Substitutions in a minibinder against a PIN domain-containing protein

The target is a PIN domain-containing protein, or possibly one domain of it. The site considered here is mostly helical and mixes hydrophobic side chains with polar and charged ones.

Target sequence: MYAEVDFLLALIKDDDWLGESAERIYREHHDEFWTSHYALLELMLIAYREDRNVEYVVANASELLEVRGDVDLVLAAASYVSEQGMTPFDAIHAVAAEGSPMVSSDSAYDDVAERVPLEENDGQRPPHIRSMPRRQGSGACPE

The starting design, a minibinder of 65 residues: SRRERRIARLLRILEFAQADPSLTAPPGIVFSARRIFGADHPVARELERLARSRANGFRIEDVAR

Structure prediction before any mutation:
């Protein structure tokens, strides 16, 4: 049986209104469930938004059901979210890069990967320019 | 192996739950630990002890004691 994120939430959250129904169904069929890494990604986003321990939630889900797809990618990303404070999709990209240099304007990656800056390769940005709508060609960051 | 990965994951889950007293073990995790380790194994017993909600399947009225 394919389980989507609502079933995972019902199994994991302490006071979910479907909790007893989910537990009964799970006990009766526990070896018959599978899901995809997409449901884990959705669960990670929900856990992050609710300010939960993201790695703990994803680890629980990964143990409860057979997960098809790149489970290790999702588990590693969840660890980055919990340990490094990254957003879920930034963490996914950092893991998916597998140690390759990352071309990005997002300095959040500097803590977890080699980054090739999209903002000029001289590596300088004025710290007070925060709301620039776009880069205007090459050279130093516009004021 | 699949079994070795499950053992490692359950140990990781226990490590988190021991480090943070606000975390509880879902009943499905306690069920999984009992099947993998045996109900009397220290890992399974500790996860059961850390369970605190109806979703755990170990509500006070369910456990008899």
């Amino acid at each position: 049986m394919y389980a989507e994120v609502d079933f995972l939430l019902a199994l994991i959250k302490d006071d979910d209104w479907l909790g007893e129904s989910a537990e009964r169904i799970y006990r009766e069929h526990h070896d018959e469930f599978w899901t995809s890494h997409y449901a884990l990604l959705e669960l990670m986003l929900i856990a992050y938004r609710e300010d939960r321990n993201v790695e703990y939630v994803v680890a629980n889900a990964s143990e409860l059901l057979e997960v098809r797809g790149d489970v290790d990618l999702v588990l590693a990303a969840a660890s980055y979210v919990s340990e490094q404070g990254m957003t879920p999709f930034d963490a996914i990209h950092a893991v998916a890069a597998e140690g390759s240099p990352m071309v990005s304007s997002d300095s959040a990656y500097d803590d977890v990967a080699e980054r090739v800056p999209l903002e000029e390769n001289d590596g300088q940005r004025p710290p007070h320019i925060r709301s620039m709508p776009r880069r205007q060609g090459s050279g130093a960051c516009p004021e | 192996s699949r079994r070795e990965r499950r053992i490692a994951r359950l140990l990781r889950i226990l490590e988190f739950a021991q480090a943070d007293p606000s975390l509880t073990a879902p009943p499905g995790i306690v069920f999984s630990a009992r099947r993998i380790f045996g109900a009397d194994h220290p890992v399974a017993r500790e996860l059961e002890r850390l369970a605190r909600s109806r979703a755990n399947g170990f509500r006070i009225e369910d456990v008899a004691r």

Every outcome below rests on a computed assessment of a predicted structure, so neither structures nor outcomes are measured. The starting design, which cannot be placed reliably on the target, is the first running best. Each variant is made from the running best of the moment and compared with it, and all substitutions are in the binder.

1. What happens with L to K at position 10 and I to H at position 29? The modelled interface deteriorates. Hydrophobic side chains in the first and second helices become charged or polar, which may remove surface suited to burial. Neither design has a dependable placement, however, so contacts cannot confirm this.

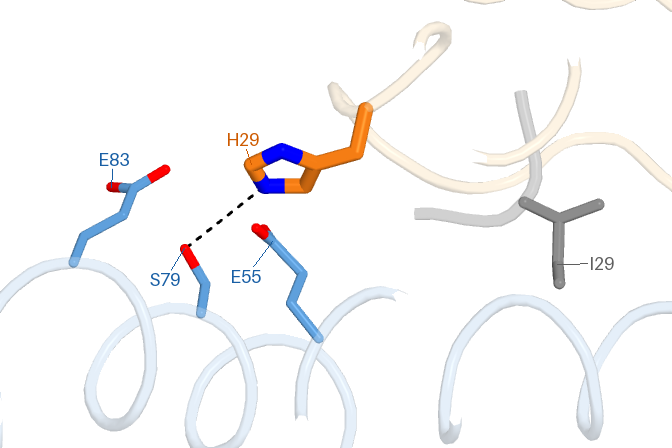
I to H at position 29 near target E55, S79 and E83, with the old binder laid onto the new pose, the old side chain gray, the new one orange and target residues blue. Throughout, dashed lines are the polar contacts of just the one model drawn; the text follows the consensus of the predictions, so the two can differ.

2. How does S to A at position 32 fare? It is expected to hurt. This second-helix residue loses its hydroxyl, but with the binder's position uncertain before and after, no particular hydrogen bond can be blamed.

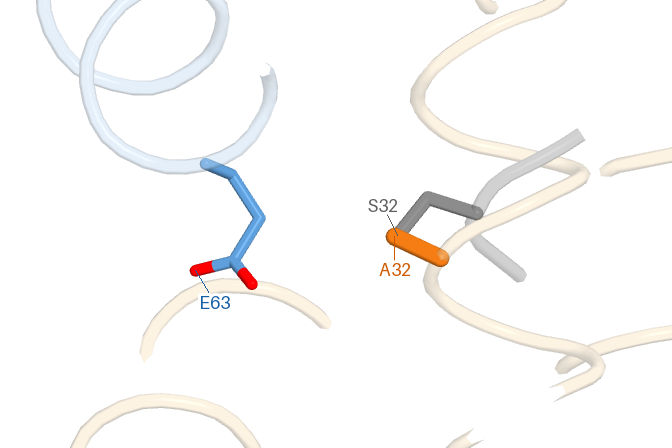
S to A at position 32, shown with target E63.

3. What about L to H at position 10 alone? The modelled interface deteriorates here too. A polar ring replaces an aliphatic side chain in the first helix, and the binder still finds no clear pose that could explain the result.

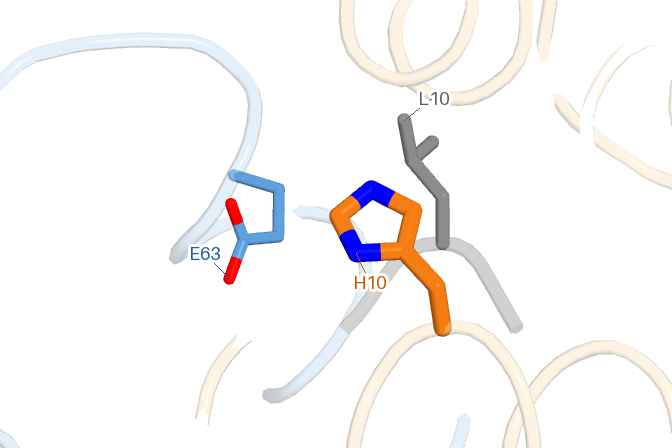
L to H at position 10, shown with target E63.

4. What follows from F to I at position 31 and S to G at position 53? The modelled interface stays about level. The second helix loses an aromatic ring and the third gains a flexible residue, but the placement remains unresolved, and neither substitution is kept.

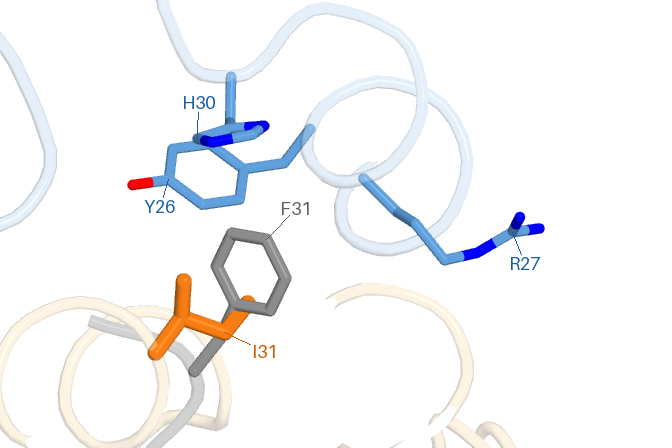
F to I at position 31 beside target Y26, R27 and H30.

5. What do R to H at position 6 and I to L at position 13 do? Together they are expected to hurt. The first helix gives up a positive charge and changes the branching of a hydrophobic side chain. No trustworthy contacts show which matters.

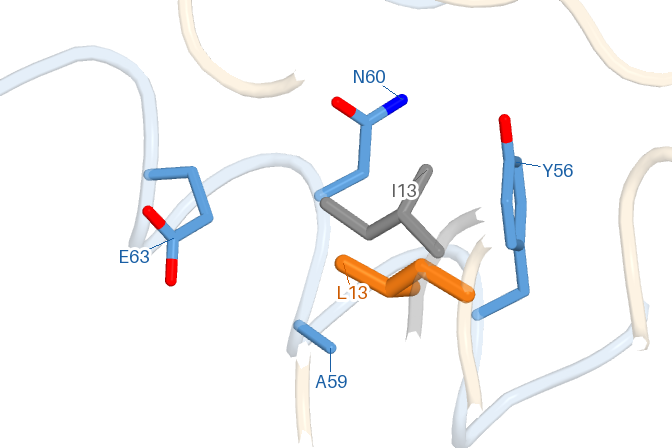
I to L at position 13 among target Y56, A59, N60 and E63.

6. How about P to I at position 26 with P to H at position 27? The modelled interface deteriorates. These prolines sit where a loop enters the second helix. Proline restricts the backbone, so losing both may loosen that junction, though this is an inference without a settled pose behind it.

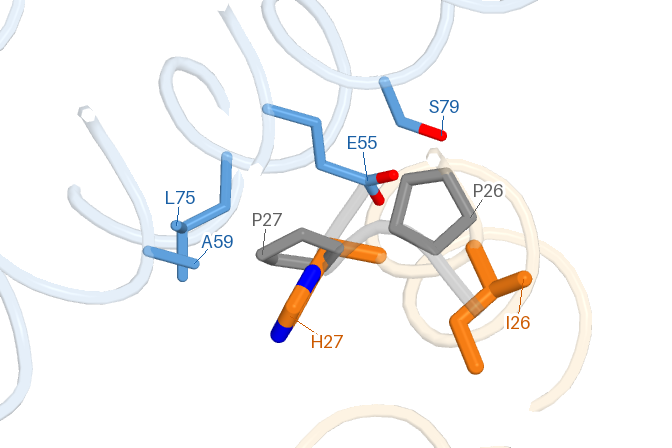
P to I at position 26 and P to H at position 27 near target E55, A59, L75 and S79, with the old binder laid onto the new pose.

7. Do R to Y at position 6 and R to K at position 9 help or hurt? They are expected to hurt. Both remove guanidinium groups from the first helix, although lysine preserves the charge at position 9. The docking is again too uncertain to identify lost partners.

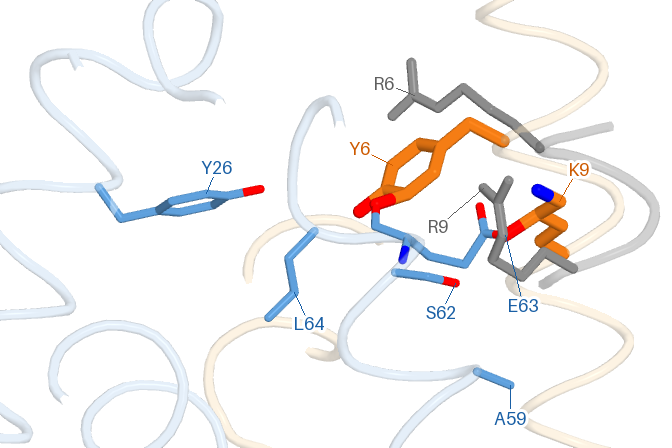
R to Y at position 6 and R to K at position 9, with target Y26, A59, S62, E63 and L64.

8. What comes of I to T at position 29? The modelled interface deteriorates, leaving the starting design as the running best. Threonine keeps the branched shape but is smaller and polar. With the earlier histidine variant, this suggests a preference for hydrophobic bulk here, although neither yields reliable contacts.

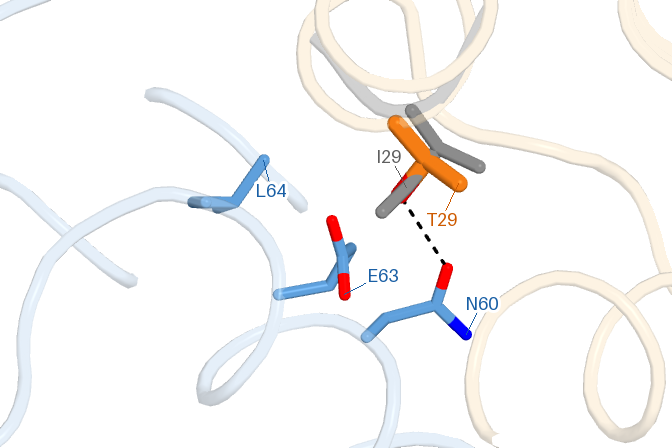
I to T at position 29 beside target N60, E63 and L64.

9. Where do F to I at position 16 and G to S at position 28 lead? The modelled interface improves greatly, and this variant becomes the running best. The binder now has a well-defined pose, with I16 in its first helix against target E55 and Y56, and S28 in its second against target Y26 and L64. Isoleucine may fit where a phenyl ring is too bulky, while serine may steady the helix and adds a side chain that can hydrogen bond. Because they arrive together, neither can take the credit alone.

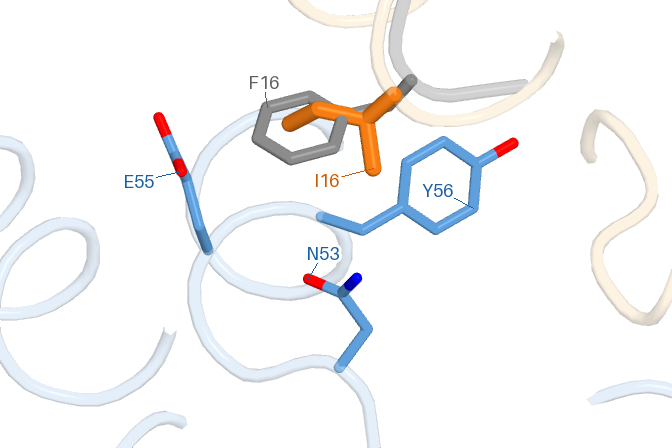
F to I at position 16 beside target N53, E55 and Y56.

10. What is the effect of I to R at position 16 and F to K at position 58? The pair is expected to hurt badly. In the running best, binder I16 lies against target E55 and Y56, and the binder's loop residue F58 against target E23. Positive charges might seem suited to those glutamates, yet the defined pose disappears. A nearby acid may be no substitute for nonpolar packing at one or both positions.

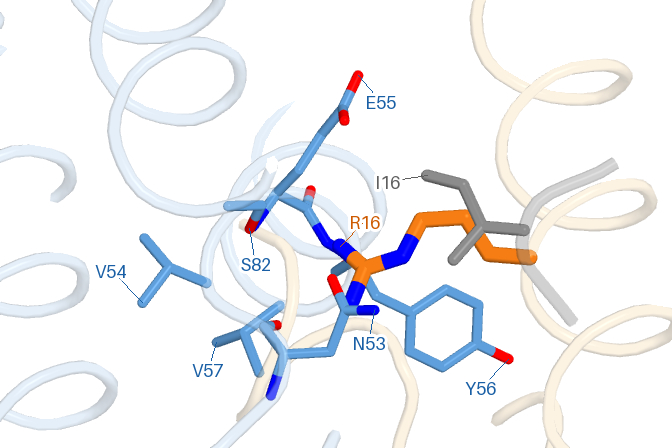
I to R at position 16, laid onto the earlier design's pose, near target residues including N53, E55 and Y56.

11. What about L to Y at position 10 together with S to A at position 32? The modelled interface improves, and both substitutions enter the running best. Binder Y10 rests on target E63, as the leucine does before it. Position 32 trades a hydrogen bond to that glutamate for glancing contact with target Y26, E63 and L64. Elsewhere, binder R9 leaves target S62 to gain a salt bridge with D72 and packing with L75, and binder L23 reaches target N53. Binder P26 and I29 lose contact with target N60 and E63, respectively. Since the alanine alone is unfavorable in variant 2, tyrosine may drive the gain, but the surrounding sequence now differs, so that remains unproven.

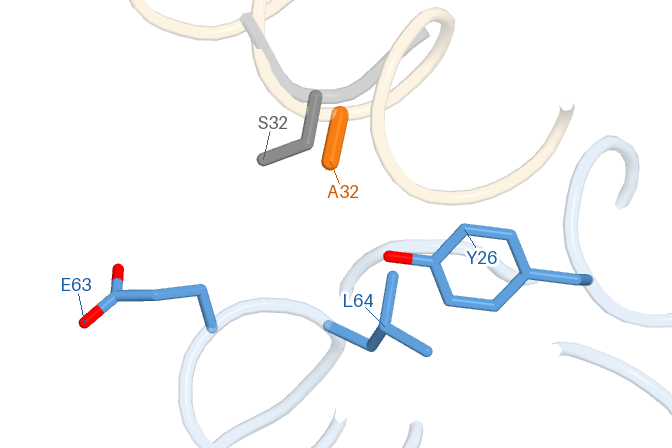
S to A at position 32 among target Y26, E63 and L64.

12. How does the binder respond to P to K at position 26 and F to D at position 31? Its modelled interface deteriorates sharply. Binder P26 ordinarily touches target I12, while binder F31 spreads across target Y26, R27 and H30. With charges in both places, no dependable pose remains, plausibly because charged groups are costly to bury and replace these rings poorly.

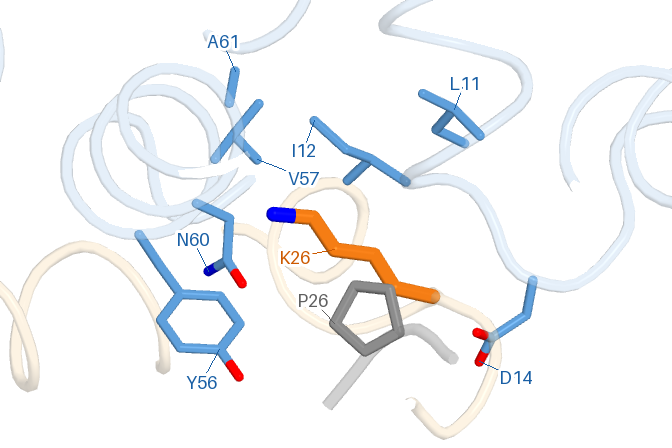
P to K at position 26, laid onto the earlier design's pose, near target residues including L11, I12, Y56 and N60.

13. What does L to F at position 23 do on its own? It is expected to hurt a great deal. The leucine in this binder loop touches target N53 and Y56, whereas phenylalanine keeps only N53. Binder S28 also loses target L64. Both side chains are hydrophobic, so shape is the likely problem: the rigid ring may not settle against the target tyrosine as leucine does.

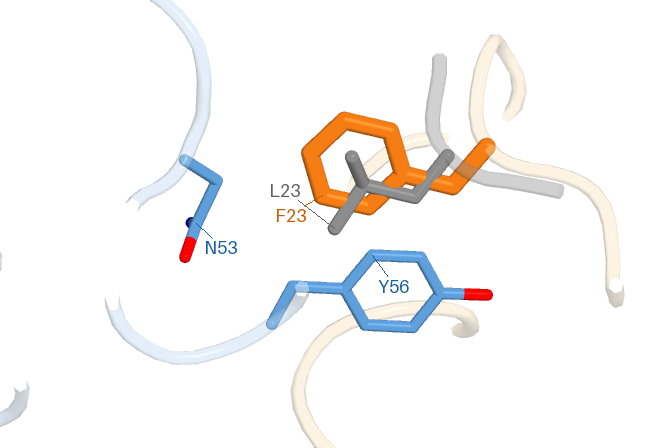
L to F at position 23 beside target N53 and Y56.

14. And L to Q at position 11? The modelled interface is essentially unchanged, so the running best keeps its leucine. Neither side chain at this first-helix position makes lasting contact with the target, which probably explains the tolerance. Binder P26 regains target N60 without evident benefit.

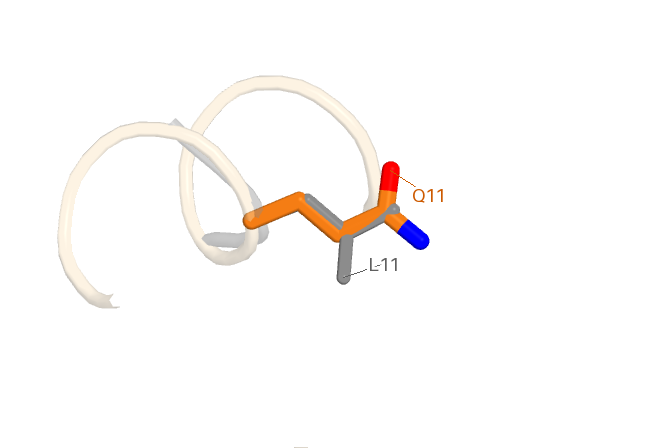
L to Q at position 11, with no target residue close enough to be drawn.

15. What results from R to D at position 12 and A to L at position 25? The modelled interface deteriorates severely. Binder R12 forms salt bridges with target E55 and E83, which aspartate would be expected to repel. In the binder's loop, A25 only grazes target Y56, and leucine might crowd it. Either effect could account for the loss of a defined pose.

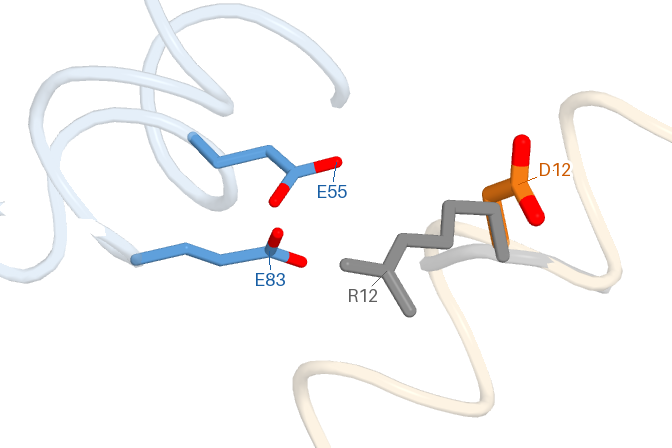
R to D at position 12, laid onto the earlier design's pose, with target E55 and E83.

16. How do Y to N at position 10 and A to I at position 17 turn out? They are expected to hurt substantially. Binder N10 still touches target E63 and even adds a hydrogen bond to it, and binder I17 keeps the alanine's contact with target Y56. But the pose shifts: binder I13 leaves target Y56, and binder S28 loses its packing and its hydrogen bond to the backbone of target L11. Extra bulk at position 17 or the missing ring at position 10 may displace the binder, outweighing the new bond.

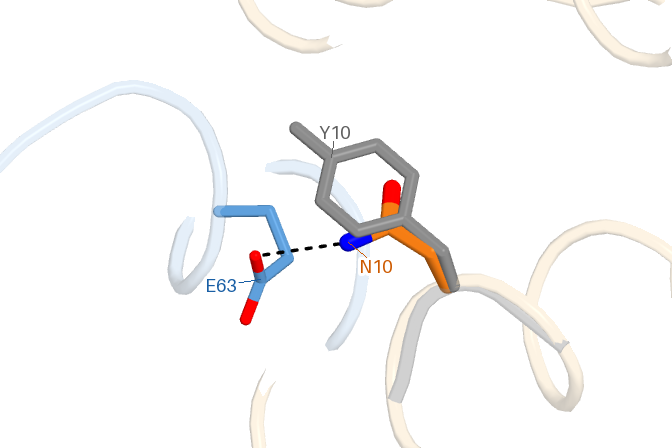
Y to N at position 10, shown with target E63.

17. What happens with I to H at position 13 and I to Q at position 29? The modelled interface deteriorates greatly. Binder I13 sits against target Y56, A59 and N60, and binder I29 against target N60 and L64, so the two helices meet on one patch. Making both residues polar leaves no reliable placement, suggesting that this patch needs hydrophobic cover.

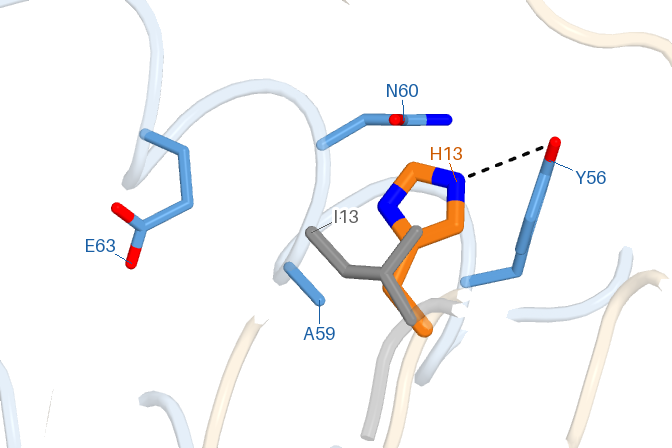
I to H at position 13 among target Y56, A59, N60 and E63.

18. What about I to V at position 16 with L to V at position 23? This variant is expected to hurt considerably. Both valines still reach target Y56, but position 16 loses target E55, position 23 loses target N53, and binder S28 loses target L64. The shorter side chains may fill the space around the tyrosine less completely, though their separate effects are unknown.

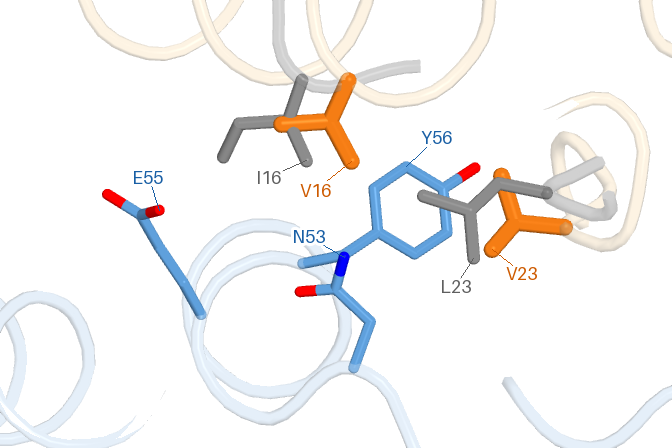
I to V at position 16 and L to V at position 23, with target N53, E55 and Y56.

19. What does R to P at position 35 bring? The modelled interface improves, making this the running best. The arginine, in the second helix, packs against and hydrogen bonds to target H30 and forms a salt bridge with target D31, while proline makes no persistent contact. Meanwhile, binder R6 and I29 gain packing with target E63, and binder P26 with target N60. Binder L23 lets go of target N53, and binder S28 loses its packing and hydrogen bond with target L11. Proline may reshape the helix so that the binder seats differently, since its own contacts do not explain the gain.

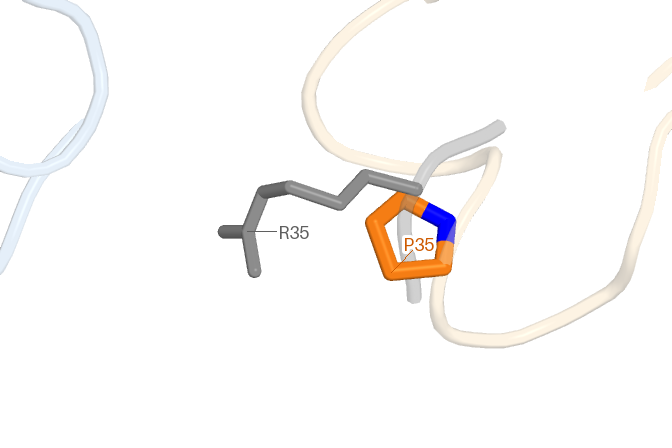
R to P at position 35, with the old binder laid onto the new pose and no target residue close enough to be drawn.

Variant 19 is the best design overall, with a confidently modelled interface that improves greatly on the start. It carries L to Y at position 10, F to I at position 16, G to S at position 28, S to A at position 32 and R to P at position 35.

Final sequence: SRRERRIARYLRILEIAQADPSLTAPPSIVFAARPIFGADHPVARELERLARSRANGFRIEDVAR

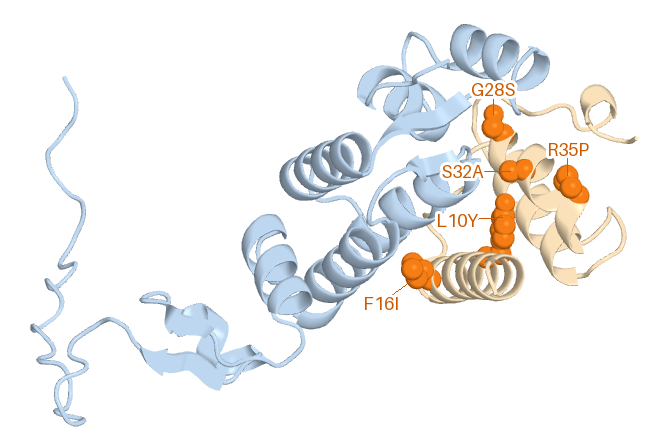
The whole final complex, with the target pale blue, the binder pale orange and side chains that differ from the start as orange spheres.

What, then, does this target want from a binder? The predictions favor a closely fitted hydrophobic center. Binder I13, I16, A17 and L23 gather around target Y56, which also hydrogen bonds to the backbone of binder T24. Alongside, binder P26 covers target I12 and N60, binder I29 covers target N60, E63 and L64, and binder F31 lies on target Y26 and R27. The favored combination also has tyrosine at position 10 against target E63, serine at position 28 hydrogen bonding to target E23, alanine at position 32 and proline at position 35.

Around that center, the predictions favor arginines facing the target's acids. Binder R5 pairs with target D72, binder R6 with target E63, binder R9 with both, binder R12 with target E55 and E83, and binder R54 with target D14, although no variant tests any of these alone.

They disfavor polar or charged replacements in the hydrophobic center, an aromatic ring at position 23, shortening positions 16 and 23 together, and probably a negative charge at position 12. Much of this evidence comes from paired substitutions, so it is firmer for patches than for single residues. In these models, the seating of the whole binder appears to matter more than any one added hydrogen bond or salt bridge.